# Recognition of SixA by a designed minibinder

The target is the bacterial phosphohistidine phosphatase SixA: MKIYLMQHALAYSAEEDQERALNPEGIEQAKASARGIKKLGLSFDLVMTSPKRRAQQTAALIAEAVRYPYSDILTTEALLPNQSPEEVLEILQKESTDSHILVVSHLPYLENLARELMQGGDIHFENSGLTCFDMSGPRTAILEFHLKATQLAI

The starting binder has 68 residues: MRRYAGYDVEVERLSRDRYRFRLRDRRGNVYIAFVEYEDGRLAAVFALTEDGDLAFVRASLLLDIVEQ

Folding the sequences together gives this model.
């Protein structure tokens, strides 16, 4: 089982947009990351996102590029910024051991999830990057790669 | 050059925060890999084939070398 972590792309501040949608730069950033994911030959058996508009928009742009059906995207409050990793780890346990799973979320959630999976460490996430873990147990994984958006989009 | 986990490895520290690797497996395939930090936090770790495609070199092996 491989889990792929992505922080949502660049969004408006709350002062610029109450819903904090992706800004124009963020839309282009997510599209570039999506092209990179497709070029790498990656595909997903499950795409998960938080209910925040910025995360949903990011997940939708990635899903489109890899022909993952929009209606199959799982929206869950378990991926909100301040949630515990526990619920998402339980969801992963129900998936097949051959599954590739994309998780679109926020900080500090992704930092906390990565720290749980690695049993320590301190990962710096950038918007629209991609981090891959190979699951080695119910709550443990081996880091496969950690890419910034600029490295993913090349 | 050192041998790690089935690779011959050369590592170069490009700066305080950046490392570049050249790895050769037992079949003779060559990989170029990078480890980058930002403010002491892991900012990137990945490996590429010589053609620039993402390669199957586990980041944990690269991090073990950096942390020696």
């Amino acid at each position: 089982m491989k889990i792929y972590l992505m922080q949502h792309a660049l969004a408006y501040s709350a002062e610029e947009d109450q819903e904090r949608a992706l800004n124009p730069e963020g839309i282009e950033q997510a599209k570039a990351s999506a092209r990179g994911i497709k070029k790498l030959g990656l595909s997903f058996d499950l795409v998960m996102t938080s209910p925040k508009r910025r995360a949903q928009q990011t997940a939708a742009l990635i899903a489109e590029a890899v022909r993952y059906p929009y209606s199959d995207i799982l929206t869950t409050e378990a991926l909100l910024p301040n949630q515990s990793p526990e619920e998402v780890l339980e969801i992963l346990q129900k998936e097949s051991t051959d599954s590739h799973i994309l998780v679109v979320s926020h900080l500090p959630y992704l930092e906390n999830l990565a720290r749980e999976l690695m049993q320590g460490g301190d990962i710096h996430f950038e918007n629209s990057g991609l981090t891959c873990f190979d699951m080695s147990g119910p709550r443990t994984a081996i880091l496969e790669f950690h890419l910034k958006a600029t490295q993913l989009a090349i | 050059m050192r041998r790690y986990a089935g690779y011959d490895v050369e590592v170069e520290r490009l700066s305080r925060d950046r490392y570049r690797f050249r790895l050769r497996d037992r079949r003779g395939n060559v990989y170029i890999a990078f480890v980058e930090y930002e403010d002491g936090r892991l900012a990137a770790v990945f490996a590429l084939t010589e053609d620039g495609d993402l390669a199957f070199v586990r980041a944990s092996l690269l991090l073990d070398i950096v942390e020696q």

The site centres on two stretches of target strand, D122 to H124 and I142 to L147, which offer backbone hydrogen bonds amid acidic and nonpolar side chains. Target L40, E111, E126, K148 and Q151 contribute from helices and loops. The binder meets this surface mainly with its fourth and fifth strands, the following loop and the start of its helix.

All structures and changes in binding described here are computed, and none has been confirmed by measurement. Each variant is built on, and compared with, the best design so far, called the reference.

## 1. R41Q and L42F

Introduced into the starting binder, R41Q and L42F are a large predicted setback for binding. Binder R41, on the fifth strand, forms salt bridges with target E111 and D122 and a hydrogen bond to the target I123 backbone. Glutamine trades these for a hydrogen bond to target H124. Phenylalanine adds packing against target M118, G121 and I123, apparently without compensating. Neither edit is kept.

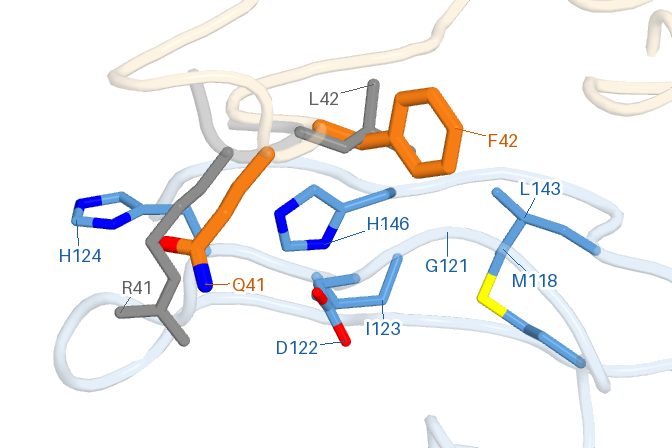
R41Q and L42F, with old side chains gray and new ones orange, beside target M118, D122, I123 and H124 in blue. In every panel, a dashed line is a polar contact in that particular model; the text follows the consensus of the predictions, so the two can differ.

## 2. A43Y and L54S

Relative to the reference, A43Y and L54S make a much poorer predicted binder. On the fifth strand, tyrosine adds contact with target H124 and K148. In the loop, serine gives up nearly all of leucine's packing against target L40. Losing that nonpolar contact is a plausible cost, though the tyrosine may share the blame. The reference stands.

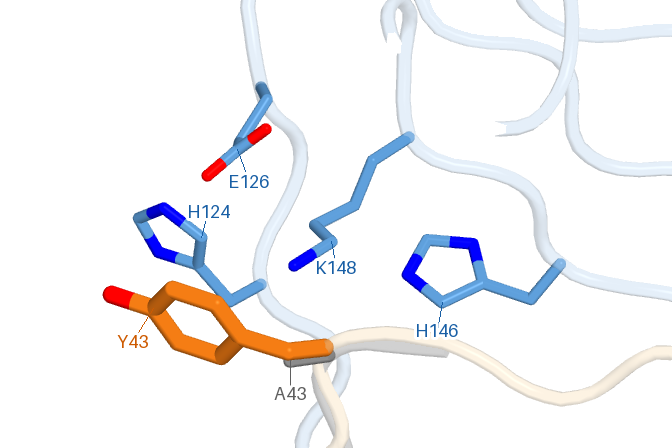
A43Y with target H124, E126, H146 and K148.

## 3. R41Q and A43L

When R41Q and A43L go into the binder, predicted affinity falls. Leucine reaches target H124, E126 and K148, but glutamine again forfeits the salt bridges to target E111 and D122. Extra packing seems a poor exchange for charge pairing, and both edits are dropped.

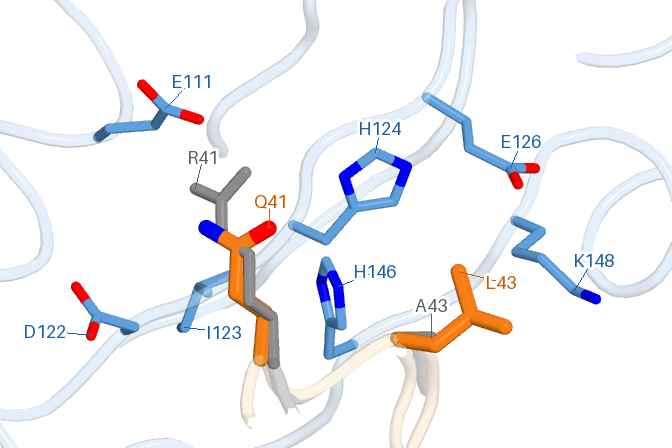
R41Q and A43L with target E111, D122, H124, E126 and K148.

## 4. R41M and L42F

For the variant with R41M and L42F, the computed strength of binding shrinks. Methionine lies against target D122 and H124 as arginine does, but has no charge to pair. Phenylalanine makes the same contacts as in variant 1, so the milder loss suggests that methionine is better tolerated than glutamine in this setting. The reference is unchanged.

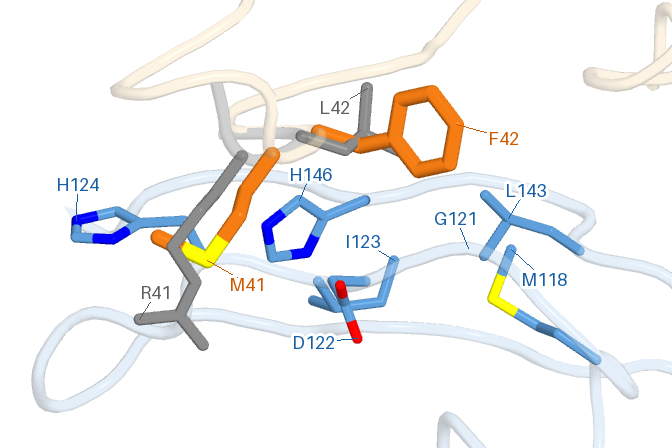
R41M and L42F with target M118, G121, D122, I123 and H124.

## 5. R41Y and A44G

In this binder, R41Y and A44G are a predicted setback. Tyrosine rests along target D122, I123 and H124 without arginine's salt bridges, although binder E38 gains one with target K148. Glycine loses a marginal contact with target Q151, and its flexibility may weaken the fifth strand. Neither edit is retained.

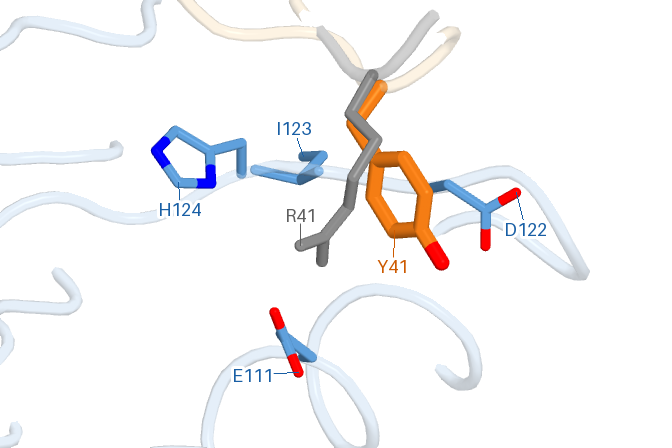
R41Y with target E111, D122, I123 and H124.

## 6. V45L and F46I

Compared with the reference, V45L and F46I give a poorer modelled binder. Leucine keeps the fifth strand's backbone hydrogen bond with target H146 but loses valine's packing there. Isoleucine touches target L147 without reaching target Q151 as the aromatic ring does. Binder A59 and S60 also lose backbone bonds to target E144 and L143, suggesting that the new shapes disturb how the binder sits. Both edits are discarded.

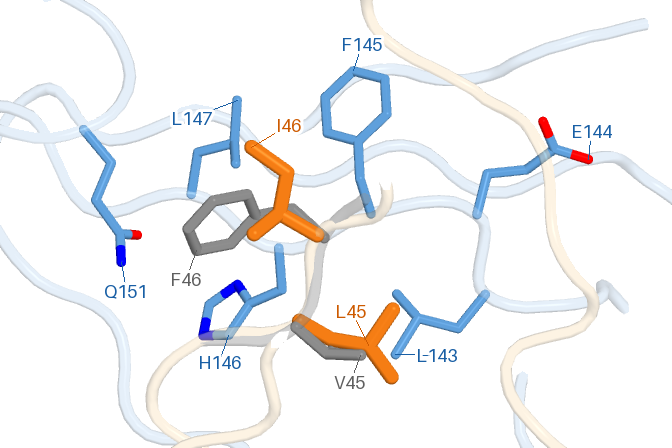
V45L and F46I with target L143, E144, H146, L147 and Q151.

## 7. F46Y and F56W

With F46Y and F56W in the binder, predicted affinity rises. Tyrosine preserves the packing against target L147 and Q151. In the loop, binder F56 has no consistent partner, whereas tryptophan contacts target K2, L42, C132, E144 and F145. Its broad ring, covering nonpolar groups and the stems of charged side chains, is the likelier source of the gain, although neither edit is tested alone. This variant becomes the reference.

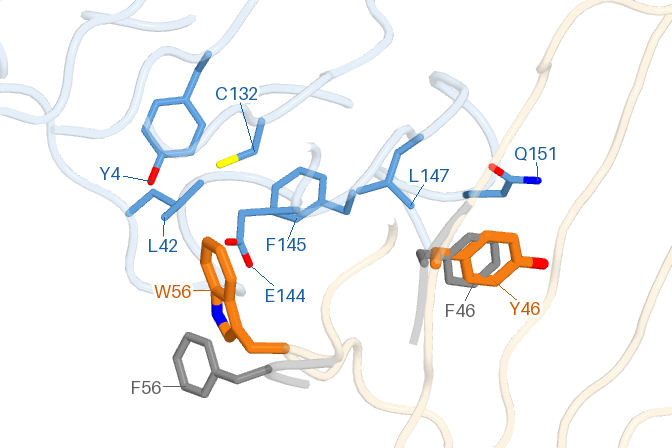
F46Y and F56W with target L42, C132, E144, F145, L147 and Q151.

## 8. T49D and R58P

For the variant carrying T49D and R58P, predicted binding weakens. Binder loop position 49 makes no lasting target contact either way. Proline removes binder R58's salt bridges with target D134 and E144 and its packing on target I142, while binder A59 and S60 lose backbone bonds to target L143. These losses together may explain the result. Variant 7 remains the reference.

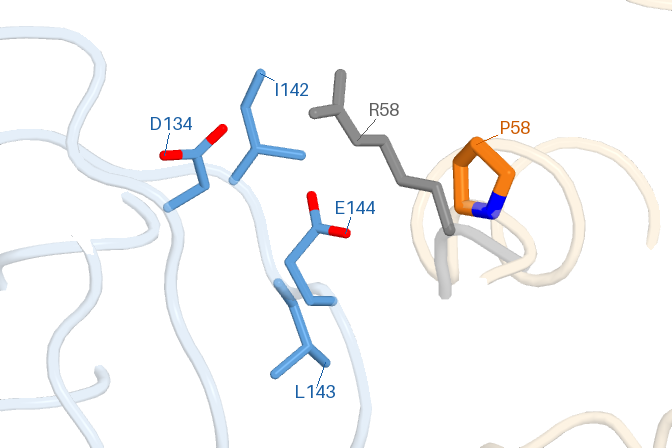
R58P with target D134, I142, L143 and E144.

## 9. V45A and T49D

Introduced together, V45A and T49D are a predicted improvement for binding. Alanine keeps the backbone bond with target H146, and aspartate again finds no steady partner. Binder L42 gains packing on target H146, while binder A59 loses packing on target E144. A smaller side chain at 45 may let the strand settle, but these modest shifts do not clearly explain the gain. Both edits enter the reference.

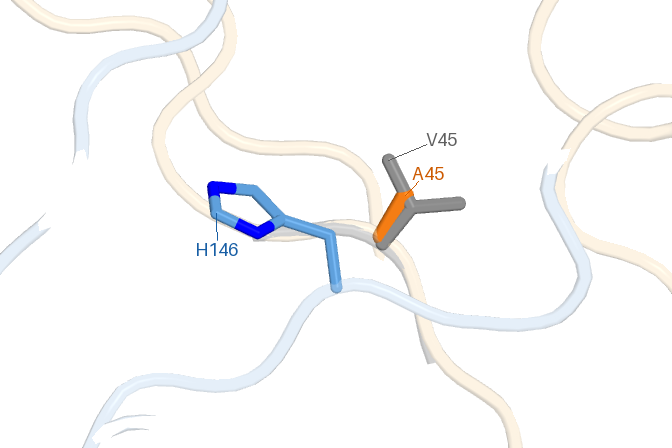
V45A with target H146.

## 10. R41N and R58D

Against the new reference, R41N and R58D make a poorer predicted binder. Asparagine loses the salt bridges to target E111 and D122. Aspartate loses those to target D134 and E144 and brings a negative charge close to the latter. Binder D53 also loses its bridge to target K39. Worse charge complementarity is the probable cause, and the edits are dropped.

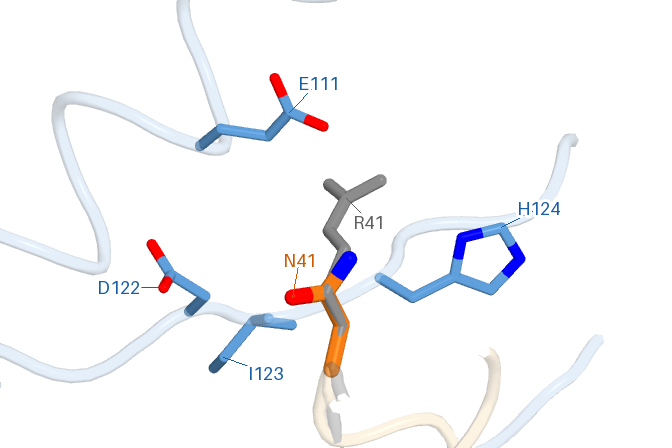
R41N with target E111, D122, I123 and H124.

## 11. V11L, F21I, D51R and R58P

When V11L, F21I, D51R and R58P are put into the binder, computed affinity rises. Binder positions 11 and 21, on the second and third strands, and 51, in the loop, have no stable target contact before or after. Proline again sacrifices arginine's salt bridges, but this time the neighbouring backbone bonds to target L143 survive. Binder L54 gains packing on target F145, while binder D53 loses its bridge to target K39.

The contacts do not account well for the gain, which may involve the binder's internal packing or loop shape. All four edits pass into the reference.

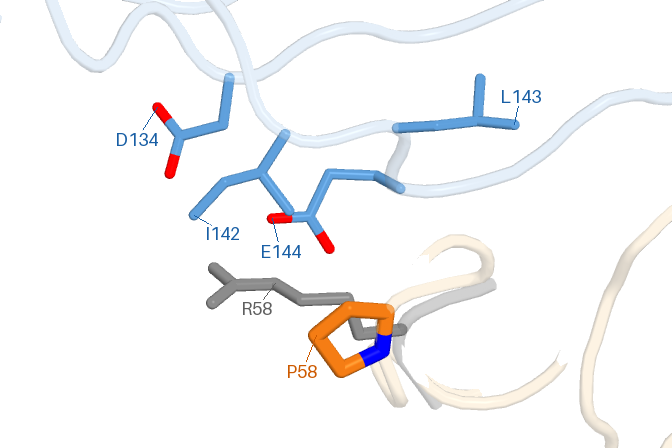
R58P with target D134, I142, L143 and E144.

## 12. L42K and A44L

For the L42K and A44L variant, expected binding strength shrinks sharply. In the reference, binder L42 packs against target I123 and H146, and binder A44 just grazes target H146 and Q151. The variant cannot be placed reliably on the target, so a poorly accommodated charge at 42 or crowding at 44 remains conjecture. The reference stands.

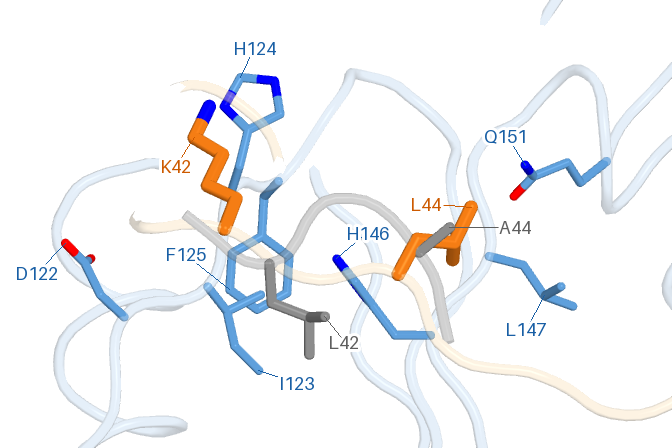
L42K and A44L, overlaid on the reference pose, with target D122, I123, H124, H146 and Q151.

## 13. R41Y and A45Y

Placed in this binder, R41Y and A45Y are a major predicted setback. They remove the charge that pairs with target E111 and D122 and put a large ring where the backbone meets target H146. Either could be harmful, but the modelled arrangement is too uncertain to assign new contacts. Neither edit is kept.

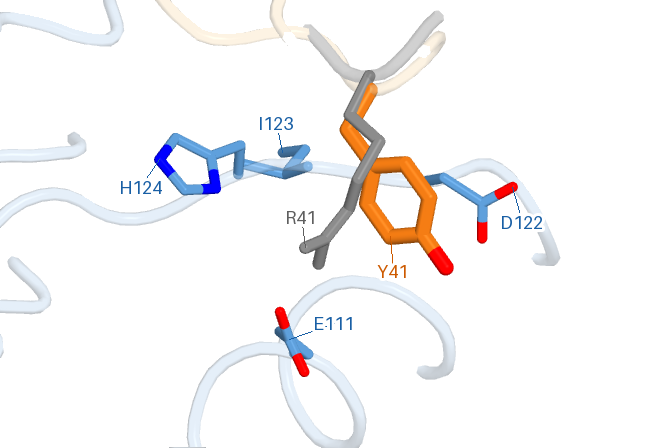
R41Y with target E111, D122, I123 and H124.

## 14. A44H and S60L

Relative to the reference, A44H and S60L yield a far poorer predicted binder. Histidine gains a hydrogen bond to target Q151, and leucine, in the helix, adds packing on target I142. However, binder E36 loses its links to target K148 and Q151, and binder R41 its bond to the target I123 backbone. The added bulk may displace more useful interactions. Both edits are set aside.

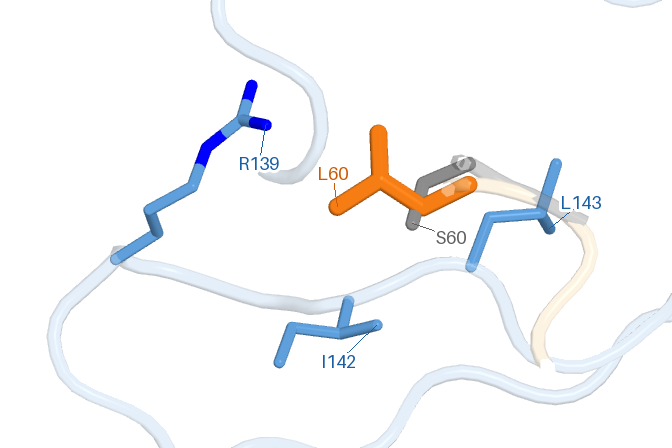
S60L with target R139, I142 and L143.

## 15. P58W and S60W

Once P58W and S60W are in the binder, predicted affinity falls steeply. Both rings lie against target I142, and binder W58 also forms a hydrogen bond with target E144. Meanwhile binder W56 loses contact with target K2 and C132, suggesting that the new rings fit at its expense. The reference is unchanged.

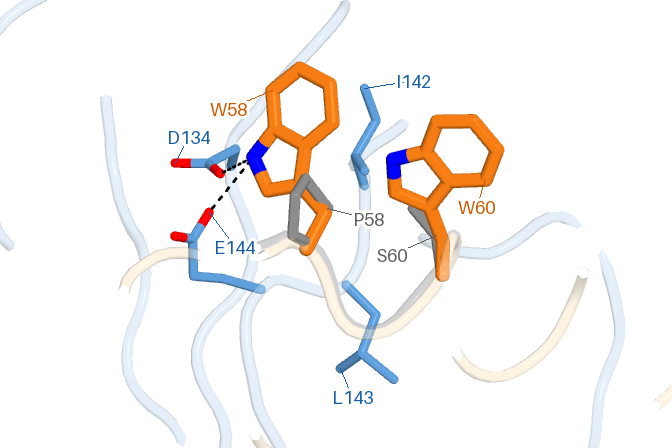
P58W and S60W with target D134, I142, L143 and E144.

## 16. A45T, W56K, A59Y and S60K

For the variant with A45T, W56K, A59Y and S60K, modelled binding weakens greatly. Threonine keeps the backbone bond to target H146. Lysine at 56 exchanges tryptophan's broad packing for a salt bridge with target E144, close to the like charge of target K2. Binder Y59 reaches target M118, but positions 59 and 60 lose their backbone bonds to the target. Both the lost packing and the lost bonds probably contribute. None of the edits is retained.

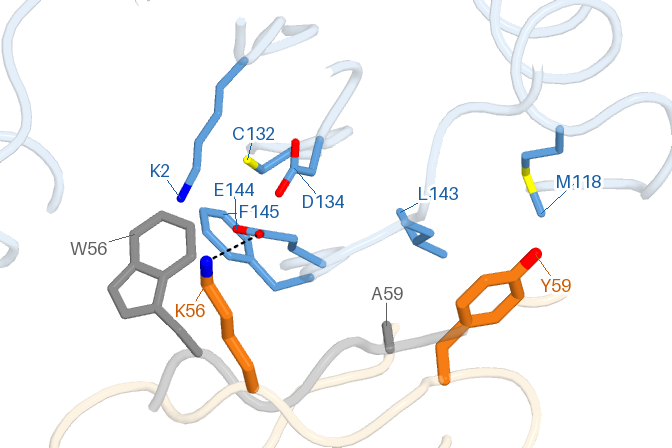
W56K and A59Y with target K2, M118, C132, L143, E144 and F145.

## 17. E36S, L42T, W56N and P58N

Introduced into the reference, E36S, L42T, W56N and P58N are a predicted setback for binding. Serine, on the fourth strand, loses glutamate's links to target K148 and Q151. Threonine keeps its backbone bonds but not leucine's packing on target I123 and H146, and binder N56 retains none of tryptophan's contacts. Packing by binder N58 on target I142 and E144 appears insufficient to offset this, and the edits are dropped.

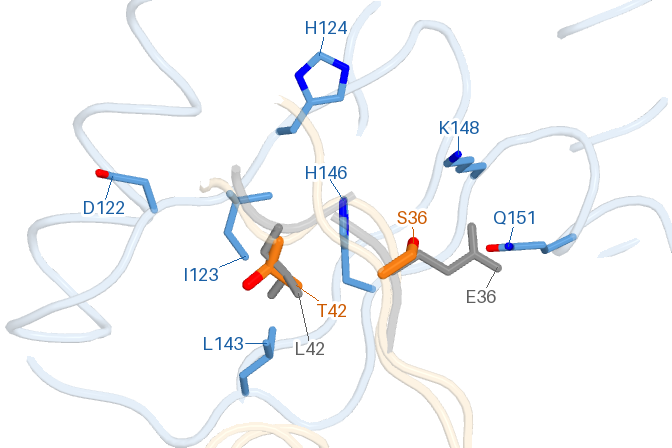
E36S and L42T with target I123, H124, H146, K148 and Q151.

## What SixA wants from a binder

The best design is variant 11, which carries V11L, F21I, V45A, F46Y, T49D, D51R, F56W and R58P. It is predicted to bind far better than the starting binder, with a confidently modelled interface.

Its sequence is: MRRYAGYDVELERLSRDRYRIRLRDRRGNVYIAFVEYEDGRLAAAYALDERGDLAWVPASLLLDIVEQ

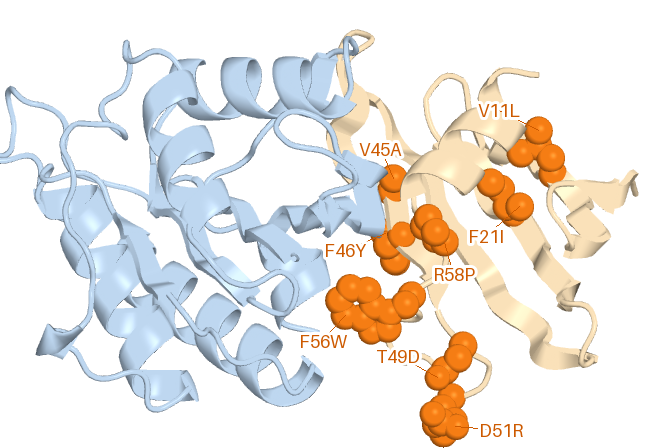
The final complex, with the target pale blue, the binder pale orange and side chains that differ from the start as orange spheres.

The predictions favor a binder that pairs its backbone with both target strands: binder position 42 with target D122 and H124, binder 45 with target H146, and binder 59 and 60 with the target's L143–E144 segment. Around this framework they favor arginine at binder 41, facing target E111 and D122, and glutamate at binder 36, facing target K148 and Q151. Every variant that replaces R41 fares worse, though each also carries another edit.

For packing, the preferred binder has tryptophan at 56, an aromatic ring at 46 and leucines at 42 and 54. Small residues are favored at binder 43, 44, 45, 59 and 60, while the salt bridges at 58 are dispensable in at least one setting. Because the edits come in groups, these preferences are inferences. Taken together, the predictions argue against neutralizing binder position 41, replacing the nonpolar anchors with polar residues, and adding bulk that gains local contact at the expense of established bonds.